User: An aspartate, the last of three in a row, stands out on this target, a DUF6129 domain-containing protein from Betaproteobacteria. How do mutations change a nanobody aimed there?

Target: MISNDILGAVAAMVSEQGAGEAVVSTMRVRWPNLRFTYCSDDDMPPRLGPALTGPGFNLYLIANGDHCLALTKDPDVAIGVVVAEVVED

Starting nanobody: QVQLAETGGGLVQPGGARTLSCAASESASNVNRLGWYRQAPGKPRELVAEISAKGKAKYGDSLKGRFTISRDNAANTVNLQMNNLAPEDTALYYCNARYLGWDGWISYWGQGTQVTVSS

This is the structural model for those sequences.
């Protein structure tokens, strides 16, 4: 379960520190029972949109999936967050 | 399990063109990144092109704009158009599918299709 308070704190950390592996490592320490992954937003499937949009990044909720991350909009089943960096070419 | 089937290899003359195709066994909506790599004898495998789920392409530095990657999500395929082929393009070309997994990226590889450029 990932509350709006957790999602907001994650967004604040990304806004302050920038999207990348470094901020995700800090998140893993702060919430050791949740999962965090960093990637480019270009790699996220277009079918399901982000749970939160920020300046230069999007956050996606993930749940248990078989072989790949299962995107969800339901915070009650969410076990982690993808920090997806939005990069203009 | 993702299965990748490459087609389109063969013998081609210098200056010629060829399209490689790769069919993935899973829906394209499940694949975060698709790409082509190549390996010539005695050389390391190198990136030729990759394309993201949202359609952004990236190319290897040595290709000089001669190759174009495209992705057909409805057909669950990725294609590599190769133009102005030269002997140095002779290699085994591999399809690659990458998924974002729990502990990082997961890669699947095809068996490869040979492209031979000879005069």
């Amino acid at each position: 379960m990932i509350s709006n308070d957790i999602l907001g704190a994650v967004a604040a950390m990304v806004s302050e520190q920038g999207a990348g592996e470094a901020v995700v490592s800090t998140m893993r320490v702060r919430w050791p029972n949740l999962r965090f992954t960093y990637c480019s937003d270009d790699d996220m499937p277009p079918r399901l949109g982000p749970a939160l949009t920020g300046p230069g990044f999007n956050l996606y909720l993930i749940a248990n999936g078989d072989h790949c991350l299962a995107l969800t909009k339901d915070p009650d089943v969410a076990i982690g967050v993808v920090v997806a960096e939005v990069v203009e070419d | 399990q993702v299965q990748l089937a490459e087609t389109g290899g063969g013998l081609v003359q210098p200056g010629g063109a060829r399209t490689l195709s790769c069919a993935a066994s899973e829906s394209a909506s499940n694949v975060n990144r698709l790409g082509w790599y190549r390996q010539a004898p005695g050389k390391p495998r190198e990136l030729v092109a990759e394309i993201s789920a949202k359609g952004k392409a990236k190319y290897g530095d040595s290709l000089k704009g001669r190759f174009t990657i495209s992705r057909d999500n409805a057909a669950n395929t990725v294609n590599l158009q190769m133009n102005n082929l030269a002997p140095e393009d002779t290699a085994l070309y591999y399809c690659n599918a990458r998924y974002l997994g729990w502990d990082g990226w997961i890669s699947y590889w095809g068996q490869g299709t040979q492209v031979t450029v000879s005069s």

Model: Every structure and binding outcome here is computed, not measured. With each chain numbered sequentially, that aspartate is Asp43, following Asp41 and Asp42. Each round mutates the baseline, the best nanobody so far.

User: Lys56, in the nanobody's CDR2, forms salt bridges with target Asp42 and Asp89. How does K56R rank against the baseline?

Model: They look equivalent in the prediction, so Lys56 stays. Arginine keeps the charge, which may suffice, but the variant's placement is uncertain.

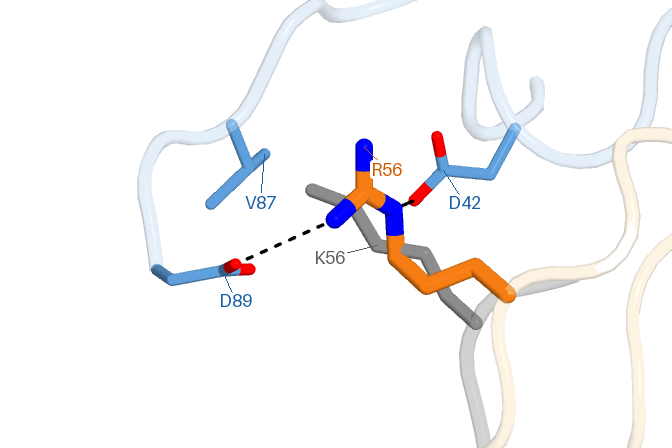
K56R near target Asp42 and Asp89, with the old side chain gray, the new one orange and target residues blue. The close-ups each come from a single predicted structure, whose polar contacts are dashed; a bond that most other predictions lack is treated as absent in the text.

User: In CDR1, Ser29 grazes target Pro45 and Arg33 pairs with Asp43. In CDR3, Trp102 rests against target Arg35, Asn64, Leu69 and Ile79. What does S29A/R33V/W102Y do?

Model: Decline, as predicted, with no reliable pose. Losing the salt bridge is a plausible cause, but the mutations aren't separated.

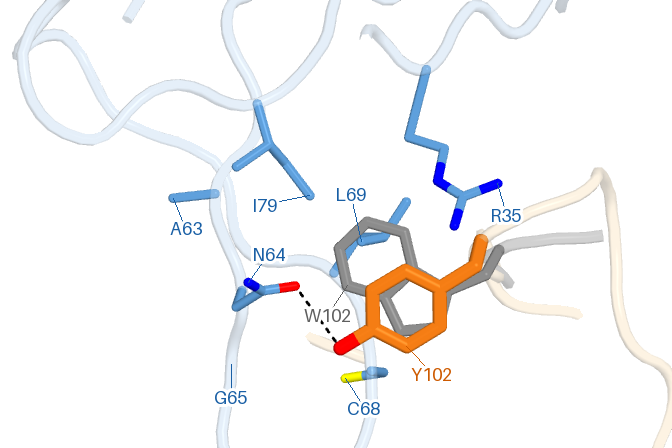
W102Y near target Arg35, Asn64, Leu69 and Ile79.

User: Leu100 in CDR3 lies against target Thr37, Cys39 and Leu69, sharing a backbone hydrogen bond with Leu69. Is L100T an improvement or a regression?

Model: A predicted regression. The pose is uncertain, but threonine is probably too short and polar for this largely nonpolar patch.

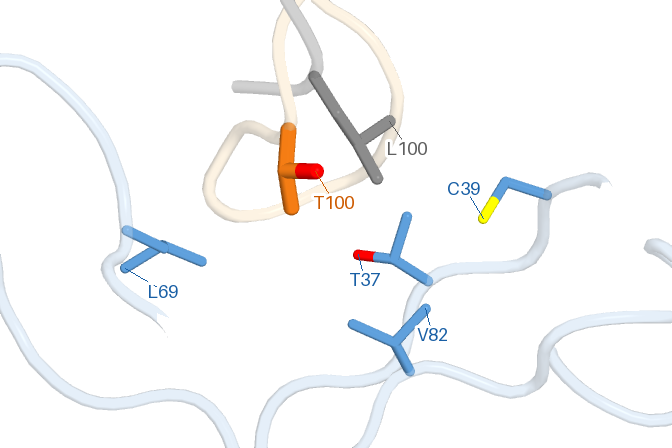
L100T near target Thr37, Cys39, Leu69 and Val82.

User: Does W102L, replacing the large ring beside target Arg35 and Leu69, impair binding?

Model: No, modelled binding is intact, though the baseline stays. Leucine touches only target Leu69, suggesting that the ring's wider contacts add little here.

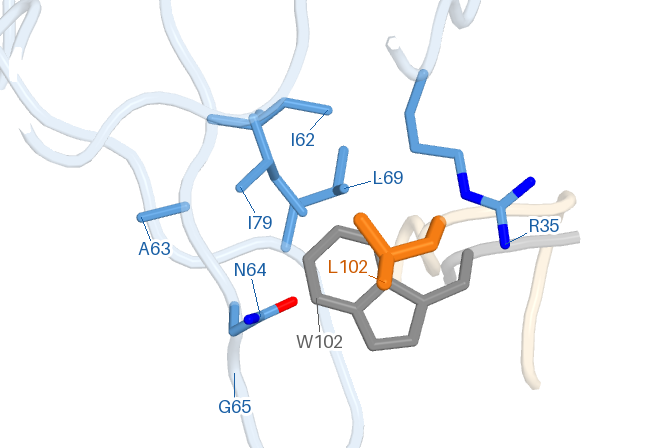
W102L near target Arg35, Leu69 and Ile79.

User: Ala53 in CDR2 sits against target Asp43. Is binding better after A53K?

Model: No, it's predicted to be worse, and no dependable pose emerges. Positive charge might suit the aspartates, but lysine may be too long for this spot.

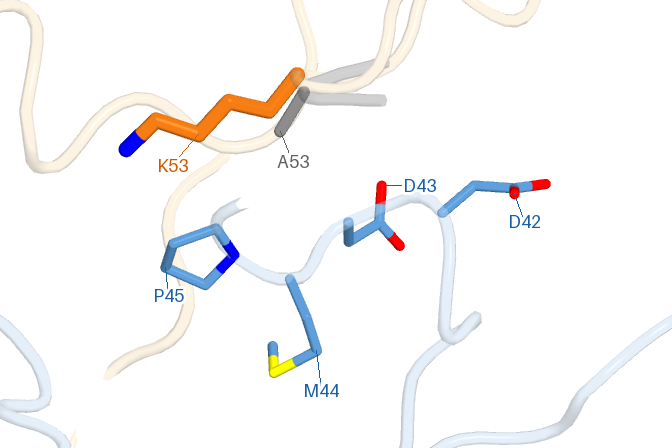
A53K near target Asp42, Asp43 and Pro45.

User: Does L100D, replacing the leucine against target Thr37, Cys39 and Leu69, leave binding better or worse?

Model: Worse, by prediction. The model can't place it firmly, but burying a charge in that patch would be costly.

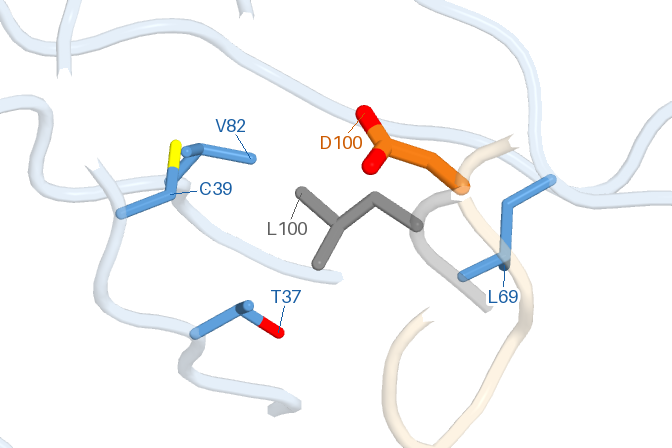
L100D near target Thr37, Cys39, Leu69 and Val82.

User: Lys54 in CDR2 forms a salt bridge with target Asp41 and hydrogen bonds to the backbone of Asp41 and Asp42. The nanobody's Arg33 meets Asp43, and its Leu100 meets Leu69. Which binds more strongly, R33Y/K54N/L100I or the baseline?

Model: The baseline, computationally. The variant has no settled pose. Removing positive charges opposite the aspartates may hurt, though no single mutation can be blamed.

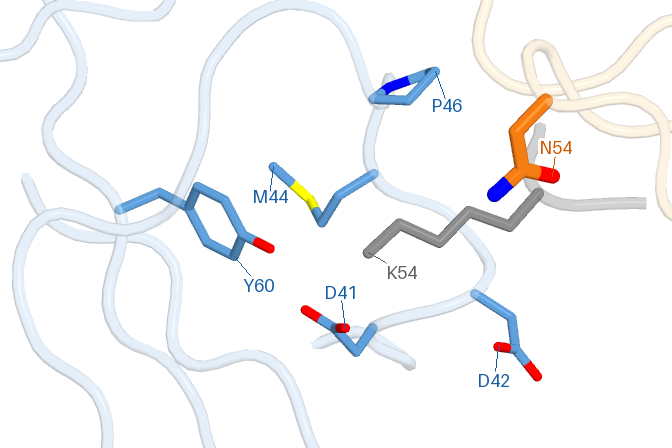
K54N near target Asp41, Asp42 and Met44.

User: And K54R alone, at that contact with target Asp41 and Asp42: its effect?

Model: None is predicted, so Lys54 remains. Arginine keeps the salt bridge and adds hydrogen bonds to target Tyr60 and the Met44 backbone. The shared charge seems to matter more than the extra reach.

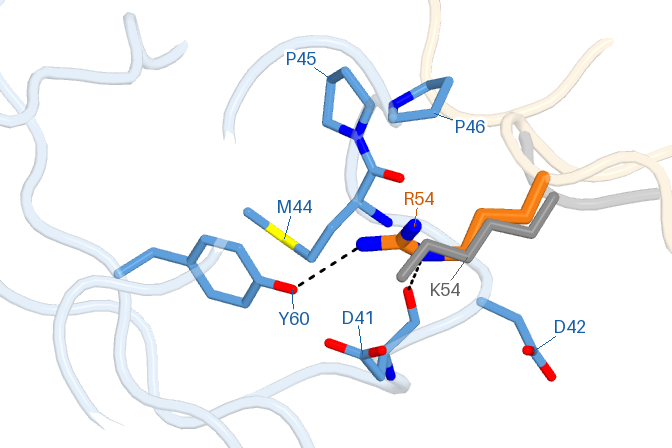
K54R near target Asp41, Asp42, Met44 and Tyr60.

User: The nanobody's Arg33 pairs with target Asp43, its Ser52 hydrogen-bonds to the Asp42 backbone, and its Ile106 brushes His67. Is R33T/S52D/I106L an improvement or a regression?

Model: A regression in the model, without a trustworthy pose. It removes a positive charge and adds a negative one beside the aspartates; either could contribute.

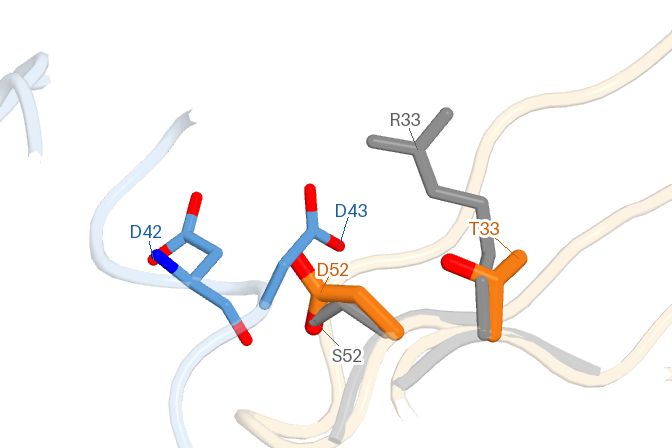
S52D and R33T near target Asp42 and Asp43, with the variant laid onto the earlier pose.

User: Gly101 in CDR3 just skims target Leu69. Does G101I impair binding?

Model: No, it improves predicted binding and becomes the baseline. The Ile101 backbone hydrogen-bonds to target Thr37, while the nanobody's Leu100 reaches Val82 and its Trp102 backbone bonds to Arg28. The Lys56 bridge to target Asp89 and the Leu100 backbone bond to Leu69 disappear. Replacing flexible glycine probably reseats the loop.

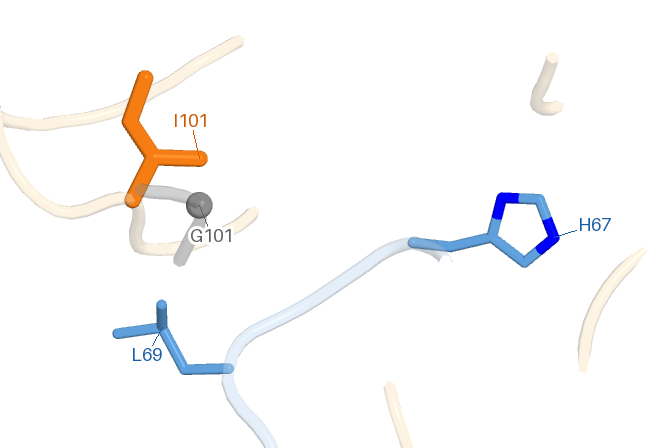
G101I near target His67 and Leu69.

User: Trp102 now covers target Arg35, Phe36, Thr37, Ile62, Leu69, Ile79 and Gly80, with backbone bonds to Arg28 and Thr37. Is binding better after W102D?

Model: No, it's computed to be worse. Aspartate forms a salt bridge with target Arg35, and Leu100 regains its backbone bond but loses target Val82. The gains apparently don't repay the lost nonpolar contact.

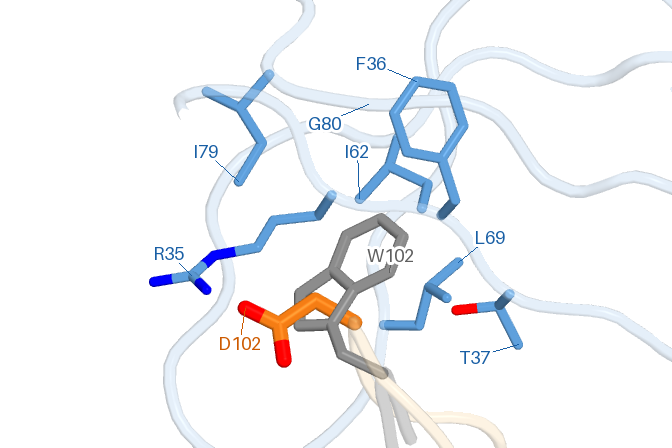
W102D near target Arg35, Thr37, Ile62 and Leu69.

User: The nanobody's Asn30 and Asp103 have no steady contacts, while its Trp102 covers that broad surface. Does N30D/W102D/D103R leave binding better or worse?

Model: Better, in the prediction, and all three carry forward. Asp30 meets target Pro45 and forms a salt bridge with Arg47. Asp102 touches target Arg35, and Arg103 lies against Arg28 despite their like charges. Ile101 trades its bond to target Thr37 for contact with Cys68. Since W102D alone fares worse, the gain presumably needs one or both companions, perhaps through the Arg47 bridge.

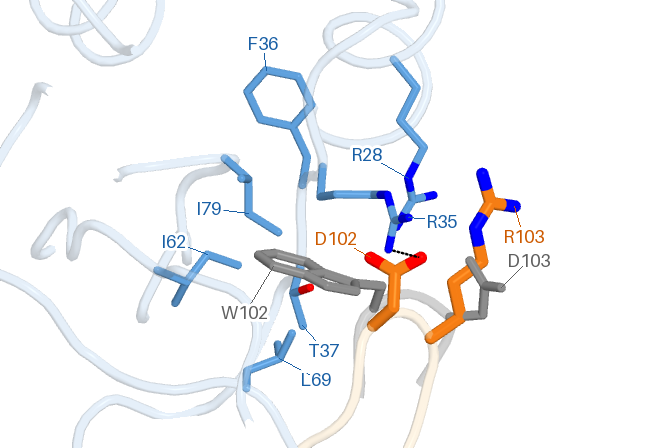
W102D and D103R near target Arg28, Arg35 and Thr37.

User: The nanobody's Ser29 grazes target His67 and Cys68, its Ala53 meets Asp42 and Asp43, and its Leu100 fills the patch by Leu69 and Val82. How does S29G/A53S/L100F rank?

Model: About level in the model, so the baseline holds. The pose shifts: Phe100 keeps target Thr37, Cys39 and Leu69 but not Val82, Ser53 bonds to the Asp43 backbone as Asn32 lets go, and Asp30 moves toward Leu71. Gains and losses may cancel.

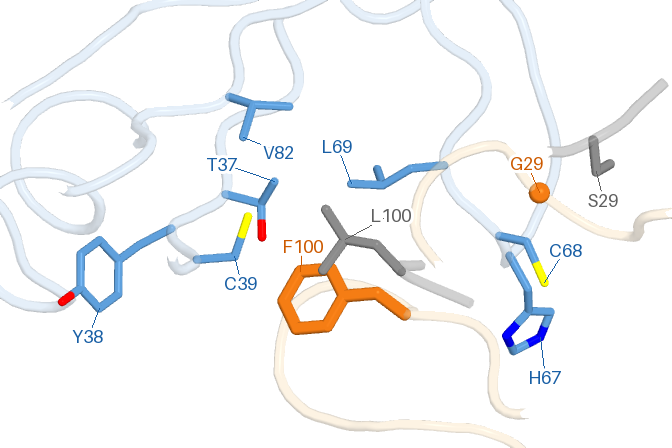
L100F and S29G near target Thr37, Cys39, Cys68 and Leu69.

User: What does S29V do at that glancing contact with target His67 and Cys68?

Model: Nothing, by prediction, and Ser29 stays. Valine rests on target Cys68, probably too peripheral a contact to matter.

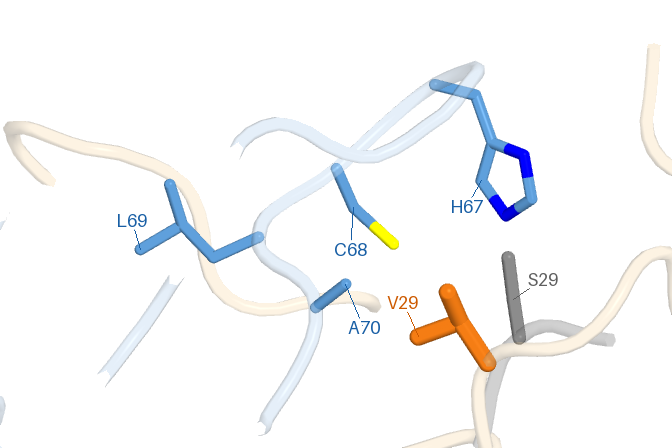
S29V near target His67, Cys68 and Leu69.

User: Trp105 in CDR3 leans on target Asp43. Is W105F an improvement or a regression?

Model: A predicted improvement, and the new baseline. Phenylalanine keeps that contact, and Lys54 gains a hydrogen bond to the target's Met44 backbone. The smaller ring may let the nanobody settle closer.

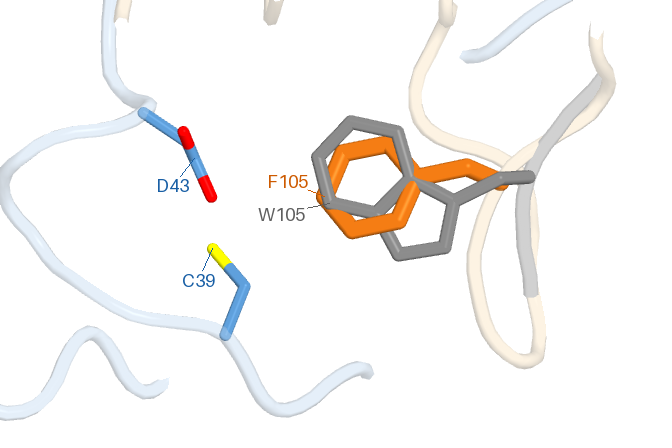
W105F near target Cys39 and Asp43.

User: Leu100 still contacts target Thr37, Cys39, Leu69 and Val82. Does L100Y impair binding?

Model: Yes, predicted binding falls sharply. Tyrosine hydrogen-bonds to target Asp43 but leaves Thr37 and Val82, and the nanobody's Val2 and Tyr99 lose target His67. Phenylalanine is tolerated alongside other mutations, so the hydroxyl may be what draws the ring out of the patch.

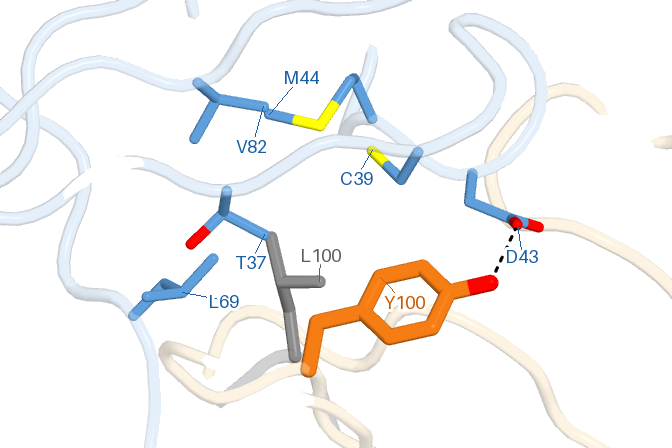
L100Y near target Thr37, Cys39, Asp43 and Val82.

User: The nanobody's Asn32 bonds to the target's Asp43 backbone, its Lys54 pairs with Asp41, and its Asp102 with Arg35. Is binding better after N32H/K54Y/D102R?

Model: No, it's predicted to be far worse, with no credible pose. The partners for those salt bridges are gone and arginine could face arginine, but the individual costs are unknown.

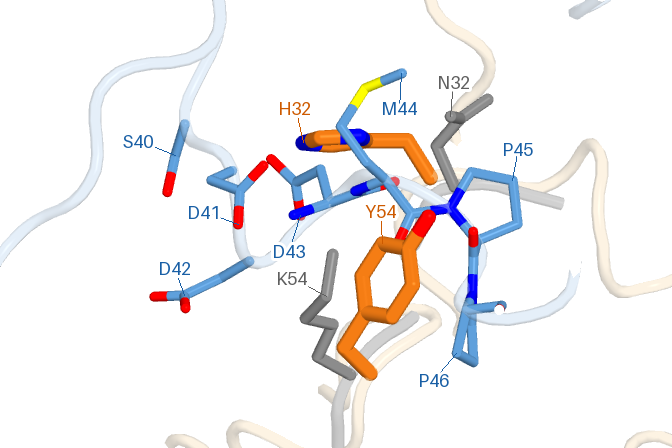
K54Y and N32H near target Asp41, Asp42 and Asp43, with the variant laid onto the earlier pose.

User: Ala28 in CDR1 makes no lasting target contact. Does A28V leave binding better or worse?

Model: Far worse, as modelled. Valine makes no steady contact either, yet Asp30 loses its packing against target Pro45 and Arg47, and Tyr108 its hydrogen bond to His67. The loop may be distorted, though the contacts hardly explain so large a drop.

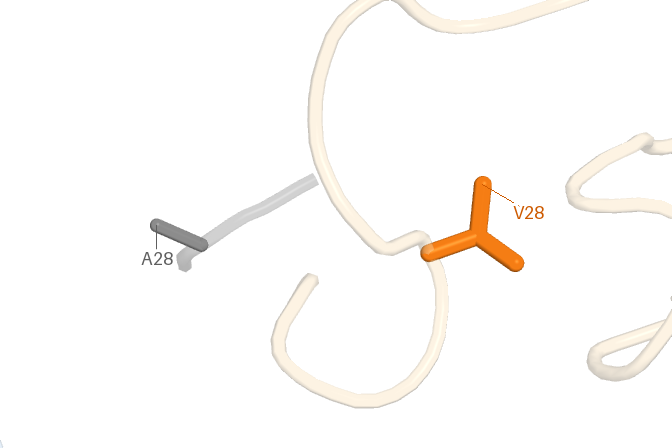
A28V, with the old nanobody laid onto the new pose and no target residue close enough to draw.

User: Which design comes out best?

Model: The one carrying N30D/G101I/W102D/D103R/W105F. It is predicted to bind far better than the start, with moderate confidence in the interface.

Final nanobody: QVQLAETGGGLVQPGGARTLSCAASESASDVNRLGWYRQAPGKPRELVAEISAKGKAKYGDSLKGRFTISRDNAANTVNLQMNNLAPEDTALYYCNARYLIDRGFISYWGQGTQVTVSS

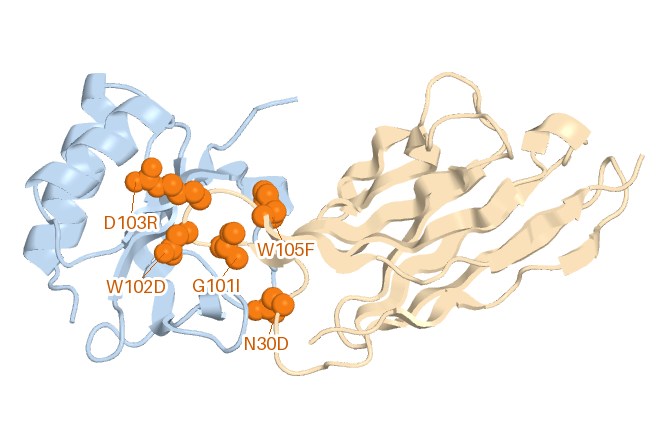
The final complex, with the target pale blue, the nanobody pale orange and side chains that differ from the start as orange spheres.

User: What does this target want from a binder?

Model: The predictions favor positive charges facing its aspartates: binder Arg33, and lysine or arginine at 54 and 56. Binder Asn32, Ser52 and a small residue at 53 hold the backbone there. The target's patch of Thr37, Cys39, Leu69 and Val82 suits leucine at binder position 100, with isoleucine preferred to glycine at 101 and phenylalanine to tryptophan at 105. Binder Asp30 and Asp102 complement target Arg47 and Arg35, but are favored only as a set with Arg103.

The predictions disfavor threonine, aspartate or tyrosine at binder position 100, lysine at 53, valine at 28, and combinations that strip positive charge from 33 or 54.